User: The target is a carboxyltransferase domain-containing protein from Pseudomonadaceae.

Target sequence: RNHHNSVARDSAFEWFSDKKESKKRCTCAWEWLEKHHLRPHSRQLPISNYNELLMFFDHAALGRHEQKAMIQEIKKRWNRQQFDERNADKKQINVMLSKAVIAKLDELAKQHGLKRAQVIETLVRMEAETSAHLAST

Starting nanobody: EVQLVESGGGVVQPGGSLRLSCVASRITFSSMVMAWYRQTPGNQRDWLATISSVGNALYADSVKGRFTVSRDNAKNTVYLQMNSLRPEDTALYYCRDVYDDYWGQGTLVTVSS

Backbone model:
Amino acid sequence: RNHHNSVARDSAFEWFSDKKESKKRCTCAWEWLEKHHLRPHSRQLPISNYNELLMFFDHAALGRHEQKAMIQEIKKRWNRQQFDERNADKKQINVMLSKAVIAKLDELAKQHGLKRAQVIETLVRMEAETSAHLAST
Amino acid sequence: EVQLVESGGGVVQPGGSLRLSCVASRITFSSMVMAWYRQTPGNQRDWLATISSVGNALYADSVKGRFTVSRDNAKNTVYLQMNSLRPEDTALYYCRDVYDDYWGQGTLVTVSS
Repeated sequence: RNHHNSVARDSAFEWFSDKKESKKRCTCAWEWLEKHHLRPHSRQLPISNYNELLMFFDHAALGRHEQKAMIQEIKKRWNRQQFDERNADKKQINVMLSKAVIAKLDELAKQHGLKRAQVIETLVRMEAETSAHLAST
Repeated sequence: EVQLVESGGGVVQPGGSLRLSCVASRITFSSMVMAWYRQTPGNQRDWLATISSVGNALYADSVKGRFTVSRDNAKNTVYLQMNSLRPEDTALYYCRDVYDDYWGQGTLVTVSS
């Protein structure tokens, strides 16, 4: 009886069937449901794979628009997790720099096809190895 | 088993407001995920809003900003505050116990001048 809804469902849930990320994406869905208290009170075991995710949503019988809204929120959570993982060895700093220096930073970034942070990191690494500039100031 | 009873429907002019109530008979109401739907004749039920056991809400795009779902666990009640009502909001409104799939009888909302 599980095959009667295959066409409409596949498009909405395709993102969760990713060849490499499927388990993590399904875990993200469960974590979102749990954090927002949107899981059924009777289900204690997490969704951990694609088949379990499909069974969950098939049983819940949510409307198409409700499923779409939940999936959008789950993708936002996933994107935040991916951002945090890519930046796990980084910290944000807040500094006040002169407008003239910021303009030169942007010019260097454009000239070399880099972001501001990449320019700063590159120059700091170079000075740490060479001591060519700060020692003469 | 759950009994869900909606109330608060009526006739209101465009731009008006109504507050719907859904009273649940279940002792476990505080753990239930509840939703509001509406239905026009000849059409499928349309999802409007879902509210978690602790009050986190999710809305359909068509009502976001106009409708607000809330709950009072002490009274076993879910509310739907409907503002800026339009003629296309005319429908029979249902509450639903989402994961146990219980529905109320519905309360009729008519938006007409």

Reply: Every structure and every shift in binding described here comes from prediction, not measurement.

User: Numbering sequentially along each chain, what does D to Y at position 100 of the nanobody do?

Reply: It ranks worse than the start, which remains the working design. D100, in CDR3, has no stable contact with the target, and the variant cannot be placed reliably, so the contacts don't explain the drop.

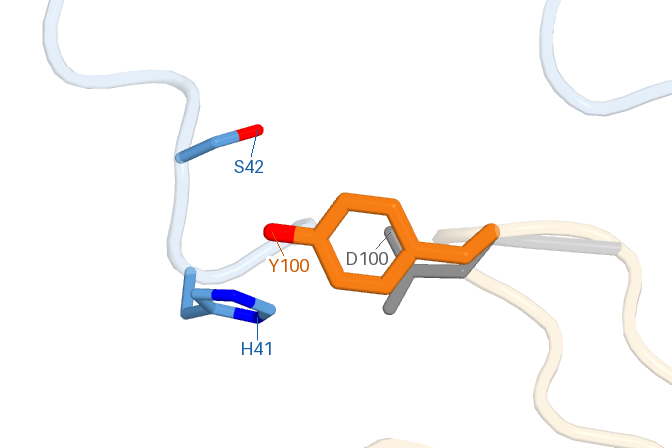
D to Y at position 100, overlaid on the earlier pose near target H41 and S42, with the old side chain gray, the new one orange and target residues blue. Each close-up shows one of several predicted models, with close polar atoms joined by dashes; the description keeps to bonds found in a majority of the models.

User: What about S to R at position 52 with S to G at position 53?

Reply: This CDR2 pair ranks worse. Binder S52 hydrogen-bonds to the target's H36 backbone and rests against H37 and L38, while binder S53 only grazes H37. The variant's pose is uncertain. Arginine may be too bulky here, but either change could be responsible.

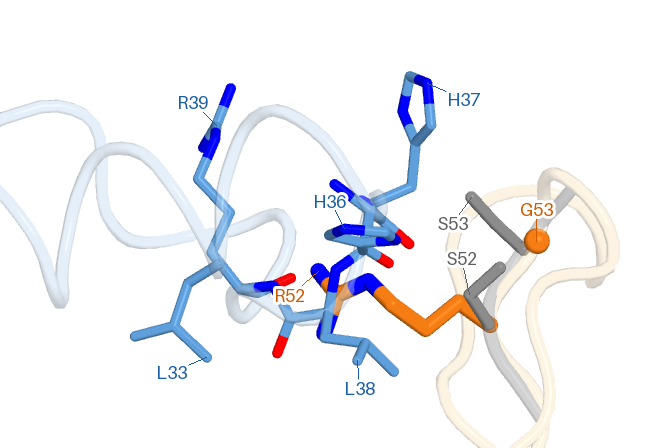
S to R at position 52 and S to G at position 53, overlaid on the earlier pose near target H36, H37 and L38.

User: And N to S at position 56 with Y to V at position 99?

Reply: The variant ranks worse and has no dependable pose. In the working design, N56 in CDR2 hydrogen-bonds to the target's H36 backbone. Y99 in CDR3 bonds to the target's L38 backbone and lies against L38, R39, P40, F56 and A60. The shorter replacements may not reach these partners.

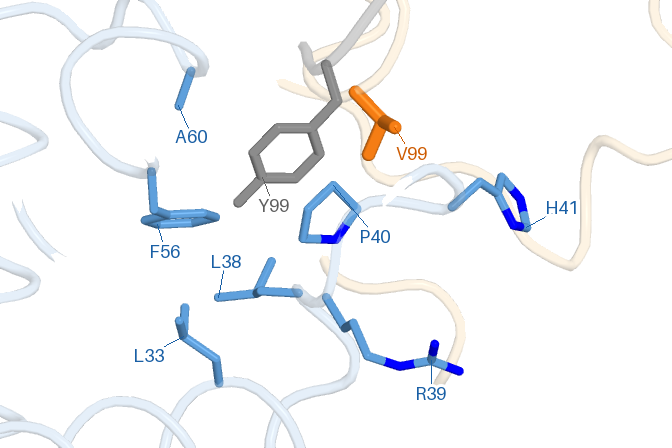
Y to V at position 99, with target L38, P40, F56 and A60.

User: How does R to I at position 96 fare?

Reply: It ranks worse, with no clear placement. R96 in CDR3 hydrogen-bonds to the backbone of target A60 and A61. Isoleucine's side chain cannot donate such bonds, which is a plausible cause.

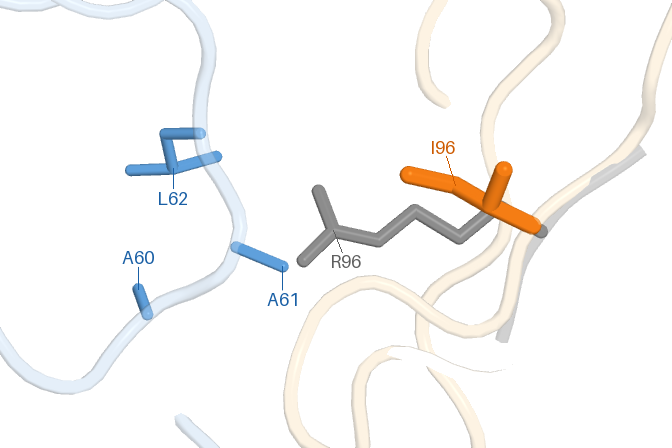
R to I at position 96, with target A60, A61 and L62.

User: Y to F at position 99?

Reply: That ranks worse, and the pose becomes uncertain. Phenylalanine keeps the ring and lacks only the hydroxyl, suggesting that the hydrogen bond to target L38 matters alongside the packing.

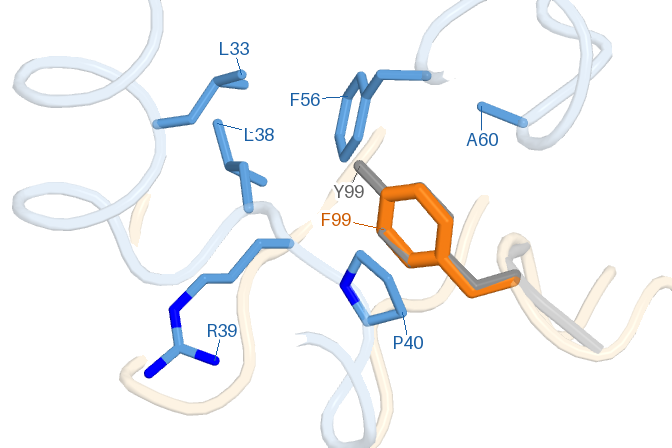
Y to F at position 99, with target L38, P40 and F56.

User: R to W at position 96?

Reply: Tryptophan ranks worse and yields no trustworthy pose. Its rigid ring probably cannot reach the backbone of target A60 and A61 as flexible arginine does.

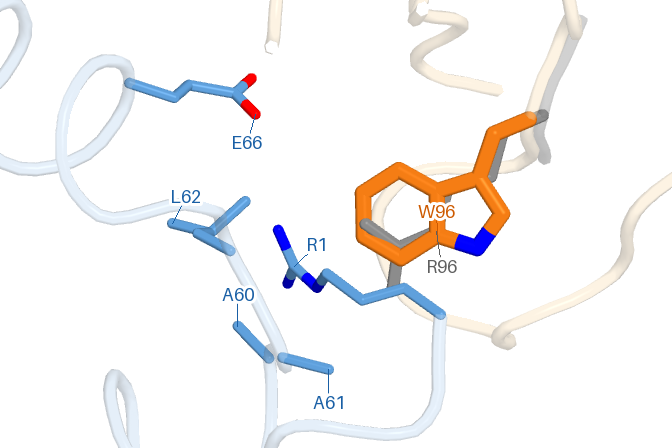
R to W at position 96, with target A60, A61, L62 and E66.

User: What about L to S at position 58 with Y to P at position 99?

Reply: Together they rank worse, leaving the placement unresolved. L58 in CDR2 leans on the target's helical A69 and M70. Serine offers less nonpolar surface, and proline lacks tyrosine's aromatic ring and hydroxyl. Either loss could matter.

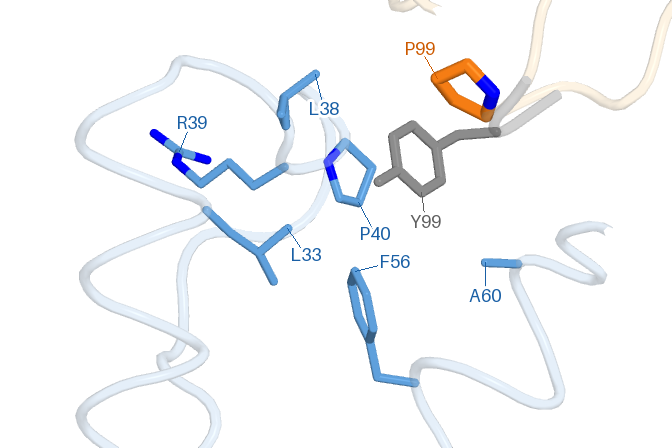
Y to P at position 99, overlaid on the earlier pose near target L38, P40 and F56.

User: And L to T at position 58 alone?

Reply: It ranks worse, so the start is still the working design. No reliable pose emerges, but the shorter, more polar threonine presumably covers target A69 and M70 less well.

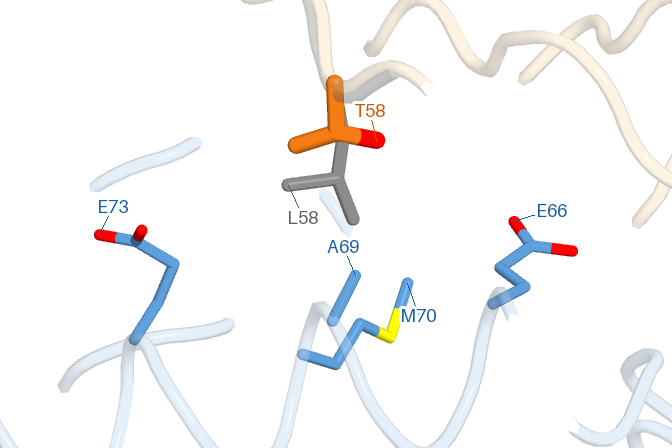
L to T at position 58, overlaid on the earlier pose near target A69 and M70.

User: What does V to N at position 98 do?

Reply: It ranks far better and becomes the working design. V98 in CDR3 only brushes target A60 and L62, whereas asparagine hydrogen-bonds to target E66, already a partner of binder Y37 and T50. Y37, in the framework, also gains a bond to the target's G63 backbone. An amide donor likely suits the nearby carboxylate better than a nonpolar group does.

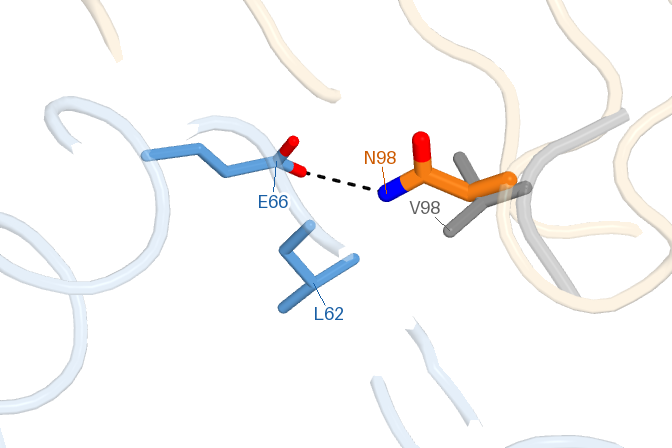
V to N at position 98, with target L62 and E66.

User: N to Y at position 56 with Y to W at position 99?

Reply: The pair ranks better, and both changes carry forward. Binder Y56 trades the backbone hydrogen bond for packing against target W32, H36 and L38, and binder L58 now meets W32 too. W99 keeps tyrosine's contacts, including the bond to target L38, plausibly through its indole NH. The added packing may explain the gain, but neither change is tested alone.

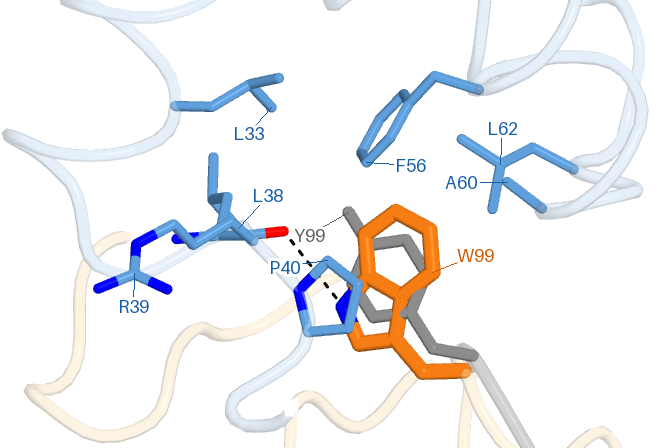
Y to W at position 99, with target L38, P40, F56 and A60.

User: How about Y to L at position 56?

Reply: Leucine ranks far worse. It keeps contact with target H36 but loses W32 and L38, suggesting that a broad ring is needed to span this patch.

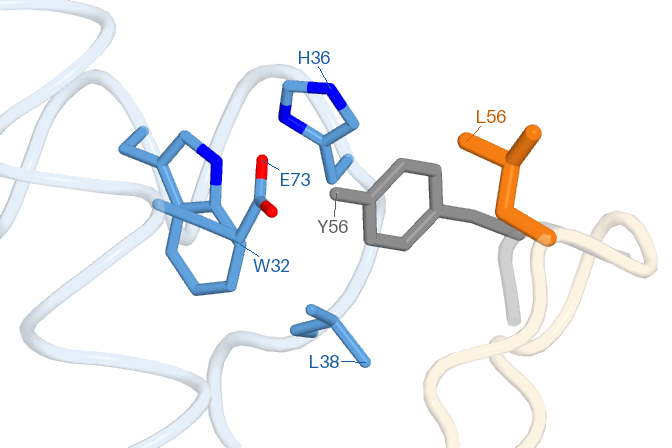
Y to L at position 56, with target W32, H36 and L38.

User: And Y to D at position 56?

Reply: This ranks worse, so tyrosine stays. Aspartate only skims target H36, and the lost packing is the likely cost. The contacts don't explain why it suffers less than leucine.

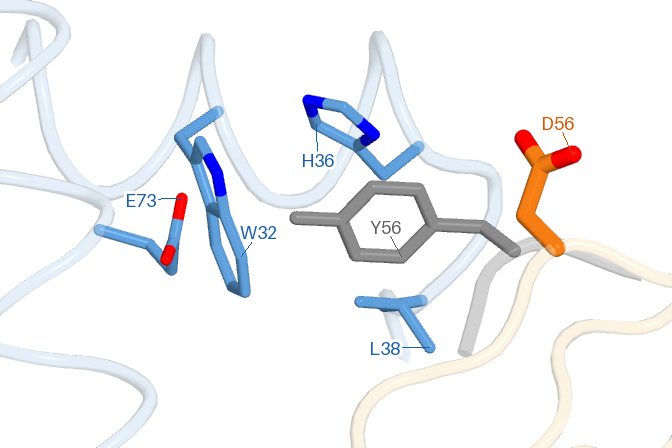
Y to D at position 56, with target W32, H36, L38 and E73.

User: R to N at position 96?

Reply: The variant ranks far worse. Arginine bonds to the target's A61 backbone in the working design, while asparagine makes no lasting contact. The pose shifts, binder Y37 loses its bonds to target G63 and E66, and binder W99 loses its bond to target L38. Arginine's reach seems to steady the wider interface.

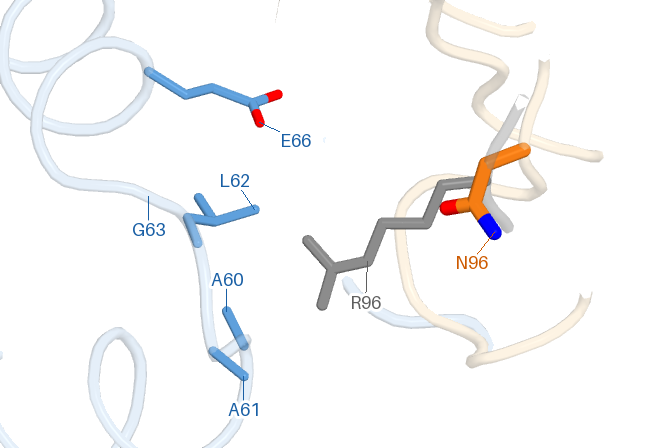
R to N at position 96, with target A60, A61, G63 and E66.

User: What about S to T at position 53?

Reply: It ranks better and joins the working design. A glancing contact with target H37 becomes a hydrogen bond between the two backbones, so threonine's branched side chain may act by shaping CDR2. Elsewhere, binder W99 gains contact with target M70, while binder R96 loses its bond to target A61.

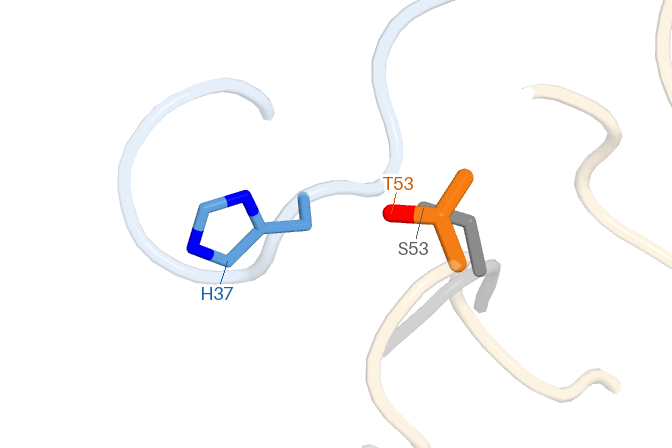
S to T at position 53, with target H37.

User: T to S at position 50 with S to N at position 52?

Reply: These CDR2 changes rank far worse and are not kept. Binder T50 hydrogen-bonds to target E66, whereas serine hardly reaches E66 or L38. Binder N52 retains the bond to target H36 but stops packing against H37 and L38. Although binder L58 gains target A69, binder T53 and V54 release target H37, and binder S31 releases target H41. The loop's close fit appears disturbed, though neither change can be singled out.

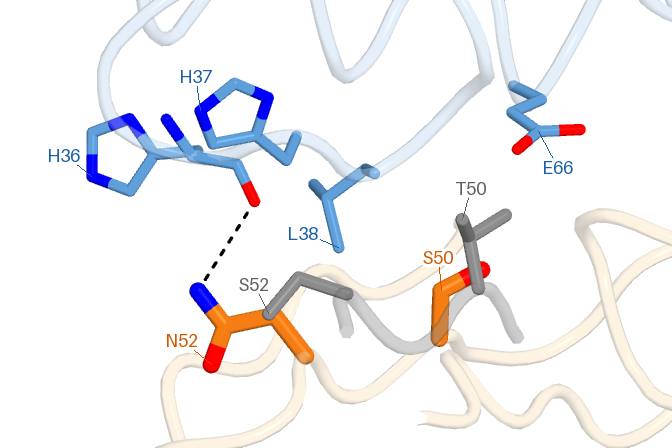
T to S at position 50 and S to N at position 52, with target H36, H37, L38 and E66.

User: And W to V at position 99?

Reply: Valine ranks far worse. Tryptophan bonds to the target's L38 backbone and nestles among L38, P40, F56, A60, L62 and M70, of which valine reaches only P40. Binder S31, Y37 and T53 also lose contacts with target H41, G63 and H37, respectively. Valine is probably too small to anchor this largely nonpolar site.

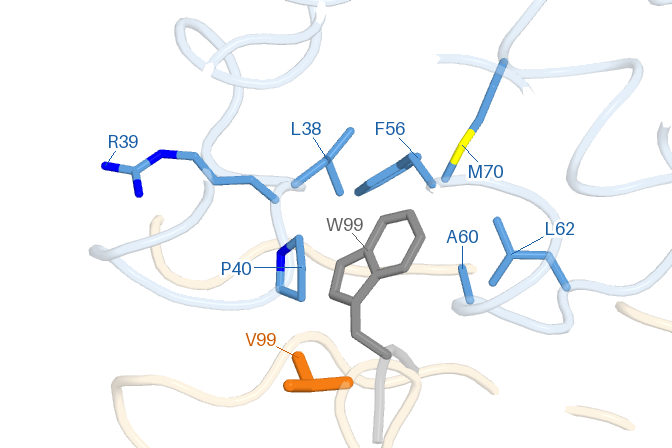
W to V at position 99, with target L38, P40, F56, L62 and M70.

User: Which design ranks best overall?

Reply: The best combines S to T at position 53, N to Y at position 56, V to N at position 98 and Y to W at position 99. It ranks far better than the start, and its interface is predicted with confidence.

Final sequence: EVQLVESGGGVVQPGGSLRLSCVASRITFSSMVMAWYRQTPGNQRDWLATISTVGYALYADSVKGRFTVSRDNAKNTVYLQMNSLRPEDTALYYCRDNWDDYWGQGTLVTVSS

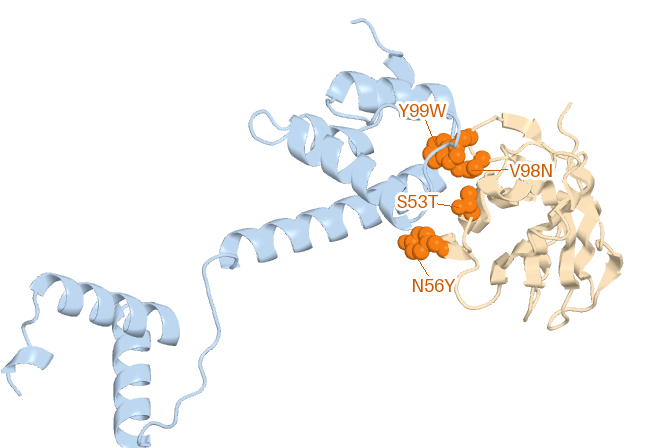
The whole final complex, with the target pale blue, the binder pale orange and side chains that differ from the start as orange spheres.

User: What does this target want from a binder?

Reply: In CDR3, the predictions favor a large aromatic with a hydrogen-bond donor at 99, filling the site around target L38, P40 and F56. They also favor arginine at 96, reaching the backbone near target A60, and asparagine at 98, joining binder Y37 and T50 around target E66.

In CDR2, they favor tyrosine at 56 against target H36 and L38, and leucine at 58 against target W32 and M70. Small polar residues complete the fit: threonine at 50, serine at 52 and threonine at 53.

The predictions argue against shrinking 99 or removing its donor, replacing arginine at 96, putting leucine or aspartate at 56, and making 58 small and polar. Larger side chains at 52 also look unfavorable, though that evidence comes only from paired changes.